The binder covers a surface on a ricin B lectin domain-containing protein from Streptomyces. Much of that surface is an alanine-rich loop with an exposed phenylalanine, bordered by charged and aromatic side chains.

Target sequence: MASPGGAAPAAAGGTKIRSEYRMLFADVEAASFADGARVIQYPADDSLPNQRFDFVGHGDGTYEIVARHSGKCLDVYDASQADGAGVIQWPCNGDGNQRWRLEGVGGGAYQLRVMHSGKCLEASWSGTPGEQLRQYSCNGAVNQRWSLWS

Starting binder, a helical minibinder of 91 residues: MLSYDEVKAAITALLDDESLSDEEFARRALELIESSSDPRAAGALFVIDIAMANPGSRSQIRSDVRRSLELFEDNPKLAEYAARAYERRRR

All structures and binding changes described here are a computational model's predictions, not experimental observations. Each variant was made from the running best and compared with it.

## Variant 1: Phe72His

Predicted affinity decreased with Phe72His. In the binder's fourth helix, Phe72 had rested against target Ala31. With the more polar histidine, the complex could not be modelled reliably, so no particular contact could be blamed. The starting design remained the running best.

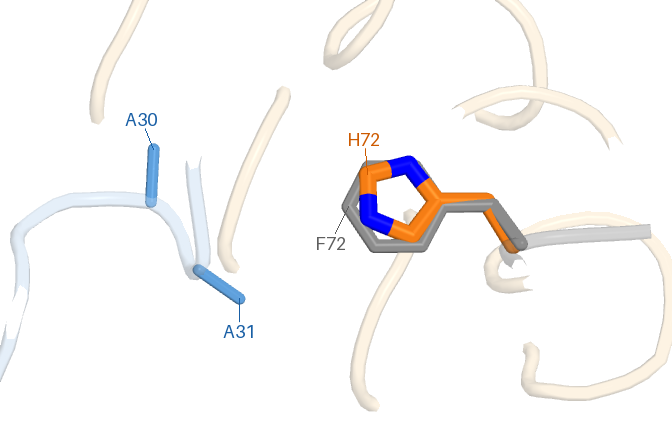
Phe72His near target Ala30 and Ala31, with the old side chain gray, the new one orange and target residues blue. Dashes in these pictures mark polar contacts in a single prediction; the description keeps to bonds found in a majority of the models.

## Variant 2: Arg67Met

Arg67Met was predicted to be harmless, though no improvement. Also in helix 4, binder Arg67 had lain against target Phe33 and hydrogen-bonded to the backbone of target Ser70. Methionine kept only the packing, suggesting that the bond was dispensable. The change was not kept.

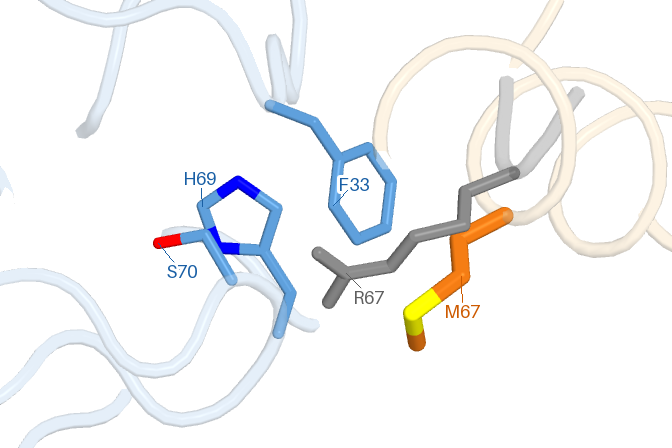
Arg67Met with target Phe33, His69 and Ser70.

## Variant 3: Phe72Val

Phe72Val left predicted affinity about the same and was set aside. The small valine no longer reached target Ala31. Elsewhere, binder Phe46 gained target Ser32, while binder Ala82 lost target Ala30. The ring's contact therefore seemed inessential, and histidine's trouble may have been its polarity.

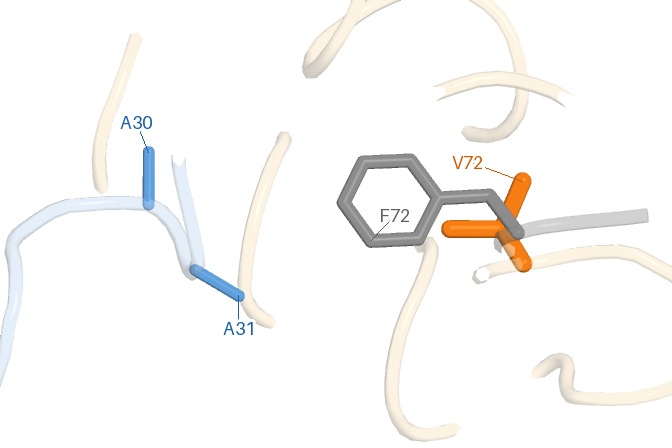
Phe72Val with target Ala30 and Ala31.

## Variant 4: Ala41Leu

The calculation favored Ala41Leu, which became the running best. Neither side chain at this helix 3 position touched the target consistently. Binder Phe46 traded target Glu29 for Ser32, and binder Ile50 lost target Ala37. Leucine may have altered the binder's internal packing, but the contacts did not explain the gain.

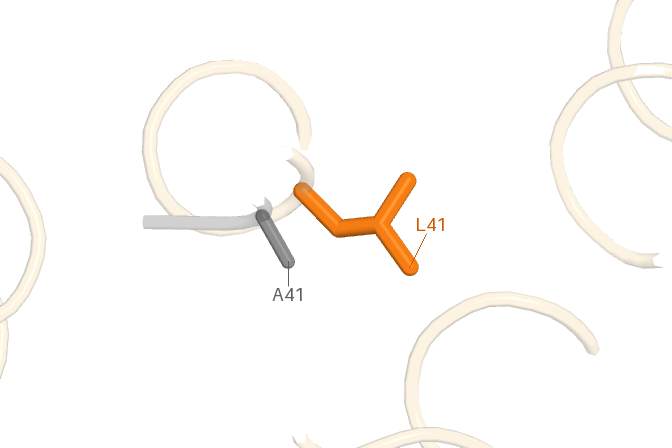
Ala41Leu, with no target residue near enough to draw.

## Variant 5: Asp64Leu + Ser68Ala + Phe72Ile

The predicted effect of Asp64Leu + Ser68Ala + Phe72Ile was strongly negative, and no dependable bound arrangement emerged. In helix 4, Asp64 and Ser68 had both touched target Phe33, Asp64 had formed a salt bridge with target Lys72, and Phe72 had met target Ala31. Leucine cannot make such a bridge, but the three changes could not be judged separately.

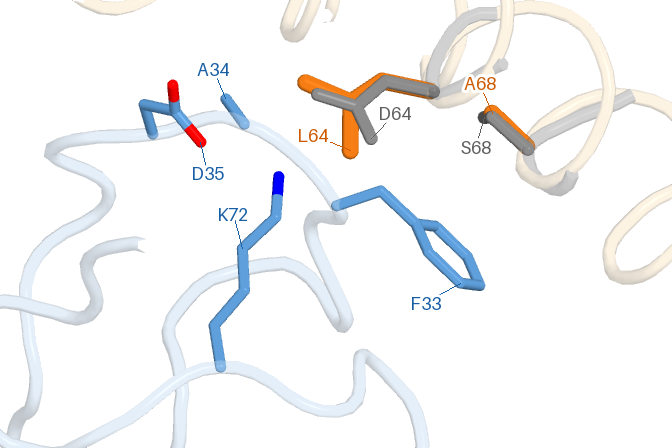
Asp64Leu and Ser68Ala laid onto the earlier pose, with target Phe33, Ala34, Asp35 and Lys72.

## Variant 6: Gly56Gln + Asp64Glu + Arg67Tyr

Gly56Gln + Asp64Glu + Arg67Tyr was disfavored by the calculation. Gln56, in a binder loop, only grazed target Trp90, much as glycine had. Glu64 kept the salt bridge and added contacts with target Ala34 and the Asp35 backbone, yet still held a negative charge near Asp35. Tyr67 retained target Phe33 but lost the bond to target Ser70. No single cause could be isolated.

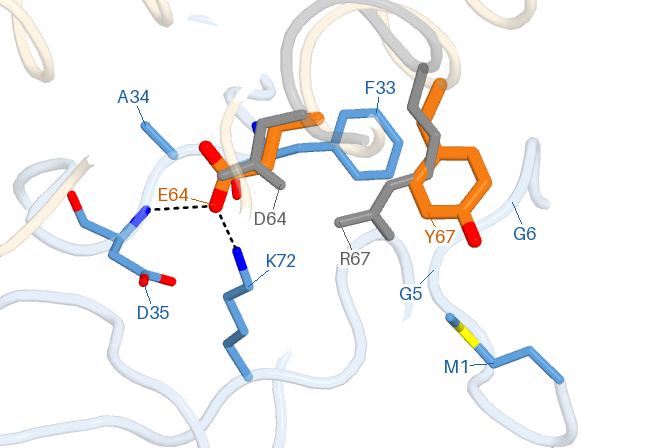
Asp64Glu and Arg67Tyr with target residues including Phe33, Ala34, Asp35 and Lys72.

## Variant 7: Ala82Pro

Ala82Pro was predicted to be harmful. In helix 5, alanine had fitted against target Ala30, whereas proline made no lasting contact. The binder shifted, and its Phe46, Ile50 and Phe72 lost target Ala30, Ala34 and Ala31, respectively, although some new contacts formed. Proline lacks the backbone amide hydrogen that a helix uses, so it may have distorted this one.

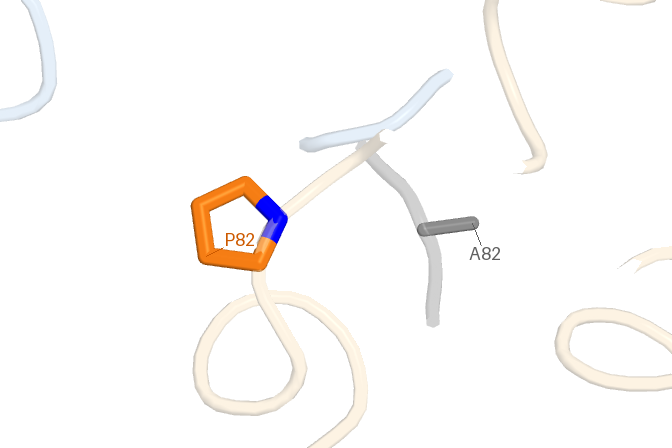
Ala82Pro, with the old binder laid onto the new pose and no target residue near enough to draw.

## Variant 8: Asp64Thr

With Asp64Thr, predicted affinity decreased. Threonine still touched target Phe33 and removed the like charge beside target Asp35, but it gave up the salt bridge to target Lys72. Relieving repulsion was apparently not enough when no polar bond replaced the bridge.

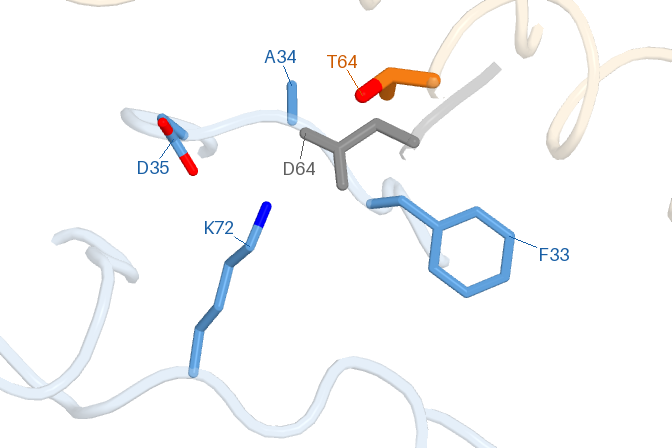
Asp64Thr with target Phe33, Ala34, Asp35 and Lys72.

## Variant 9: Asp64Asn

Predicted affinity increased with Asp64Asn, and this variant became the running best. Asparagine kept the packing on target Phe33 and hydrogen-bonded to that residue's backbone, as well as to target Asp35 and Lys72. A neutral amide both donates and accepts hydrogen bonds, which probably suited a spot between opposite charges. It removed the repulsion, as threonine had, while still engaging the lysine.

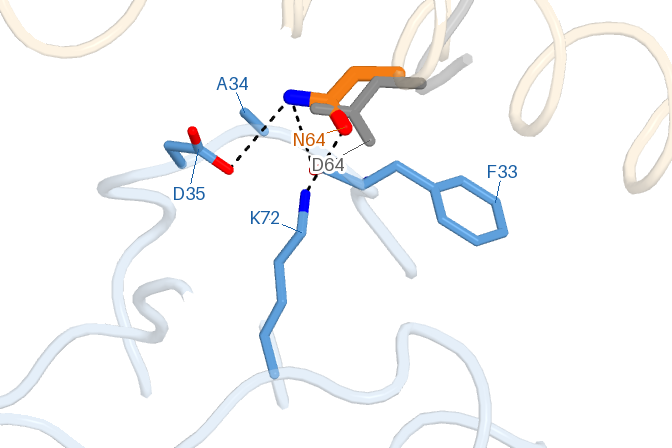
Asp64Asn with target Phe33, Ala34, Asp35 and Lys72.

## Variant 10: Phe72Leu + Leu78Gln + Arg88Tyr

The calculation strongly disfavored Phe72Leu + Leu78Gln + Arg88Tyr and could not place the binder with confidence. Binder Phe72 had touched target Ala31. In helix 5, Leu78 had covered target Ala31 and Pro49, while Arg88 only brushed target Ile40, Tyr42 and Gly130. Polar glutamine on a nonpolar patch was a plausible culprit, but it was never tested alone.

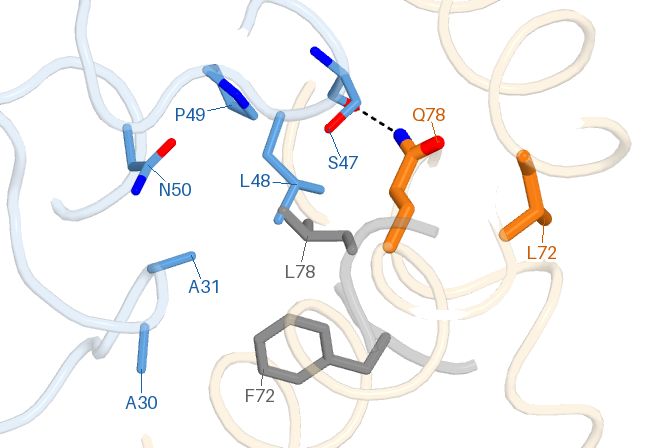
Leu78Gln and Phe72Leu with target Ala30, Ala31 and Ser47 through Asn50.

## Variant 11: Ile50Phe

Ile50Phe caused a large decrease in predicted affinity. From helix 3, isoleucine had sat on target Ala34 and Ala37. Phenylalanine kept Ala34 but pressed on target Asp35 and Gly36, and binder Ser57 and Asn64 both lost their hydrogen bonds to that aspartate. The larger ring likely crowded this polar network.

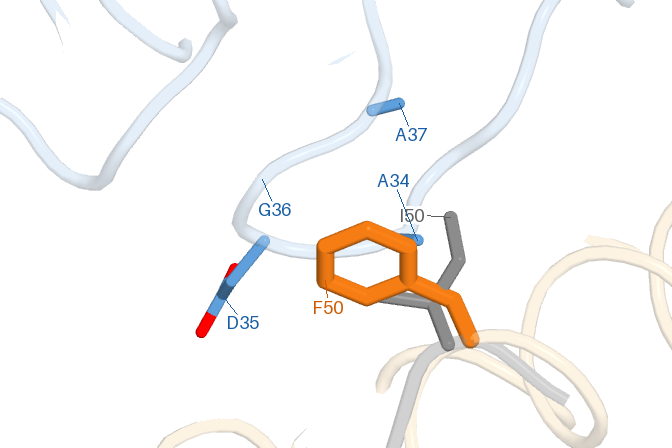
Ile50Phe with target Ala34, Asp35, Gly36 and Ala37.

## Variant 12: Arg67Phe

The predicted effect of Arg67Phe was negative. The ring packed on target Phe33 but abandoned target Ser70 and its backbone bond, while removing a like charge near target Lys72. Methionine had lost that bond without penalty, so the contacts left this decrease unexplained.

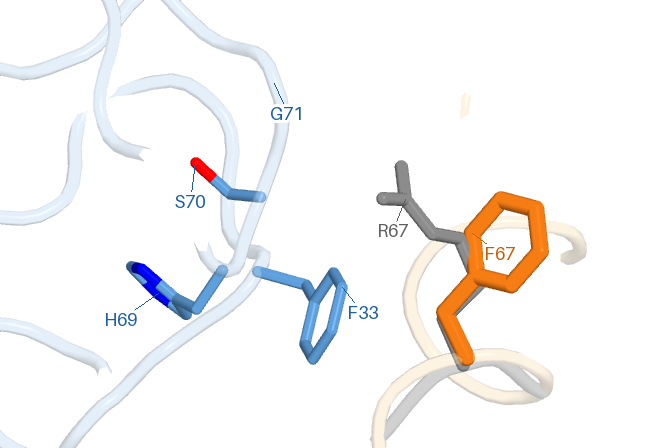
Arg67Phe with target Phe33, His69, Ser70 and Gly71.

## Variant 13: Tyr81Trp

Tyr81Trp was predicted to be very harmful. In helix 5, tyrosine had nestled among target Ala30, Ala31, Tyr42 and Leu48, hydrogen-bonding to target Asp27 and Asn50. Tryptophan kept those packing partners but made neither bond, and binder Leu78 lost target Ala31. The site appeared to need tyrosine's size and hydroxyl group.

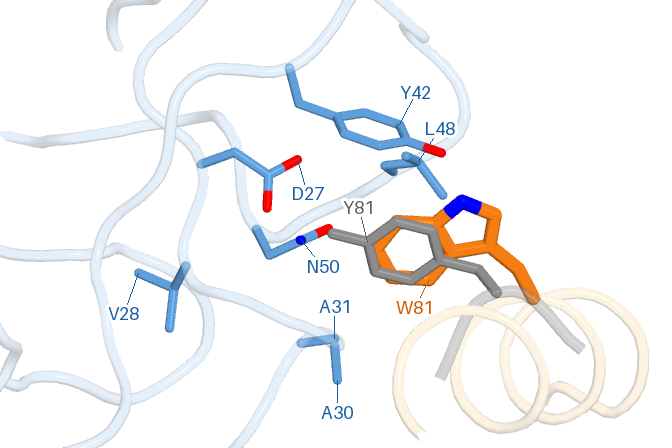
Tyr81Trp with target Asp27, Val28, Ala30, Ala31, Tyr42, Leu48 and Asn50.

## Variant 14: Arg67Met + Ser68Thr + Tyr86Leu

Arg67Met + Ser68Thr + Tyr86Leu was predicted to be helpful, and all three changes entered the running best. Met67 kept target Phe33, shedding both the Ser70 bond and the charge near target Lys72. Thr68, like serine, only skimmed Phe33, and position 86 in helix 5 made no consistent target contact.

Elsewhere, binder Tyr81 gained a bond to the target Ala30 backbone, and binder Arg88 took over from Arg89 in a salt bridge with target Glu29. Arg67Met alone had been neutral in the starting design, and credit could not be assigned to any one change.

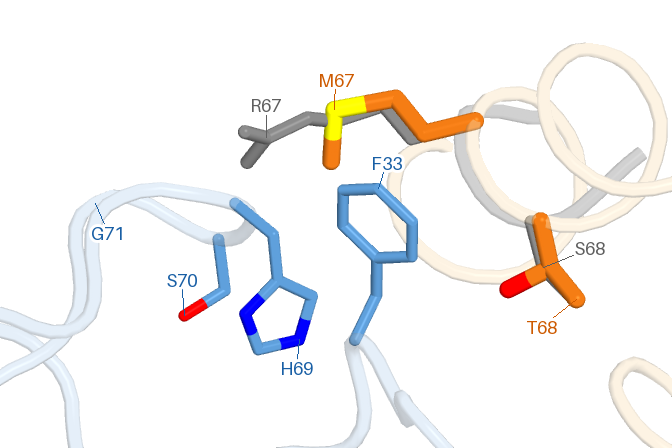
Arg67Met and Ser68Thr with target Phe33, His69, Ser70 and Gly71.

## Variant 15: Phe46Arg

Predicted affinity decreased sharply with Phe46Arg. The helix 3 phenylalanine had lain across target Glu29, Ala30 and Ser32. Although arginine could in principle pair with the glutamate, no reliable complex was found. This stretch of loop probably needed a broad nonpolar face more than a complementary charge.

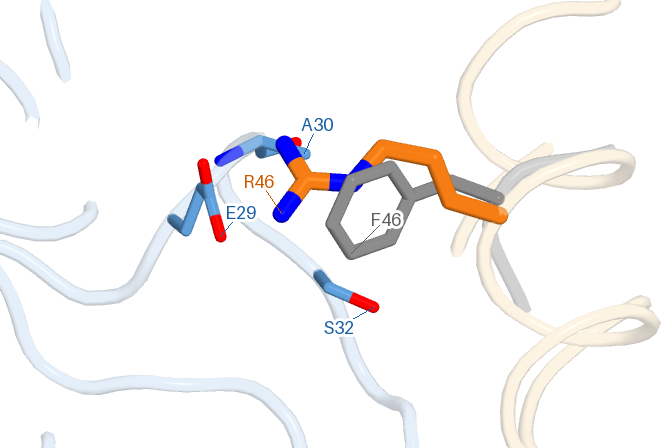
Phe46Arg laid onto the earlier pose, with target Glu29, Ala30 and Ser32.

## Variant 16: Met67Trp

The calculation was indifferent to Met67Trp, so methionine stayed. Both side chains packed on target Phe33, and the extra bulk found no new partner. This tolerance of tryptophan argued against size alone as the reason phenylalanine had fared poorly here.

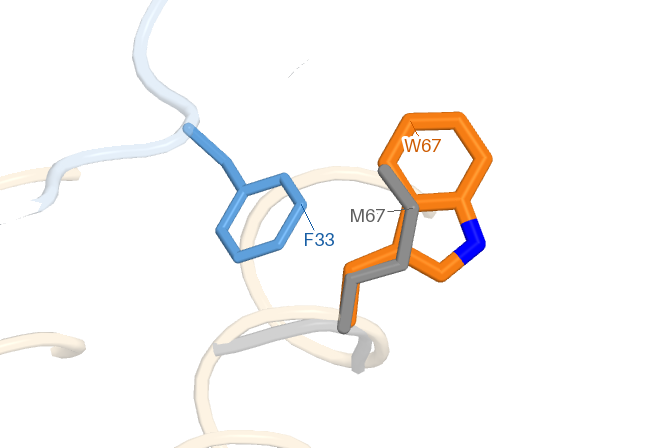
Met67Trp with target Phe33.

## What the target wants

The best design overall was variant 14, carrying Ala41Leu + Asp64Asn + Arg67Met + Ser68Thr + Tyr86Leu. Its interface was modelled with confidence, and its predicted affinity was far above that of the starting design.

Final sequence: MLSYDEVKAAITALLDDESLSDEEFARRALELIESSSDPRLAGALFVIDIAMANPGSRSQIRSNVRMTLELFEDNPKLAEYAARALERRRR

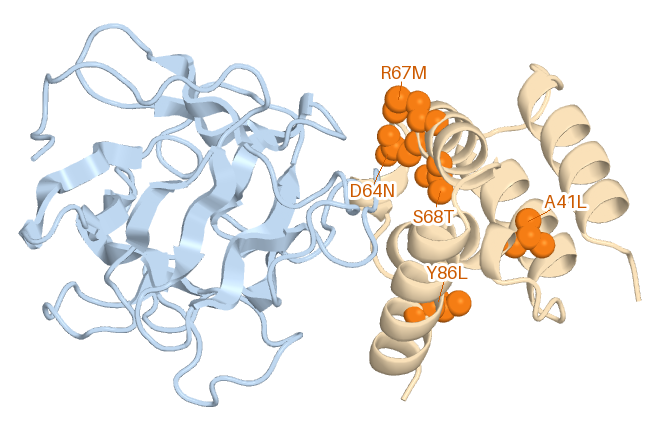
The final complex, with the target pale blue, the binder pale orange and side chains that differ from the start as orange spheres.

The predictions favored a close nonpolar fit over the target's alanine-rich loop. On the binder, that meant phenylalanine at 46 across target Glu29, Ala30 and Ser32, isoleucine at 50 on target Ala34 and Ala37, and alanine at 82 against target Ala30. Leucine at 78 probably belonged to this group too.

They also favored precisely placed polar groups: tyrosine at binder position 81 for target Asp27 and Asn50, and asparagine at 64 between target Asp35 and Lys72. Binder Lys77 and Arg88 formed salt bridges with target Asp45 and Glu29, though their value was not tested separately. Positions 67 and 72 accepted some replacements but not others, and leucine was preferred at 41 despite making no steady target contact.

The calculation advised against arginine at binder position 46, greater bulk at 50 or 81, proline at 82, and a side chain at 64 that leaves the neighboring target charges without a partner.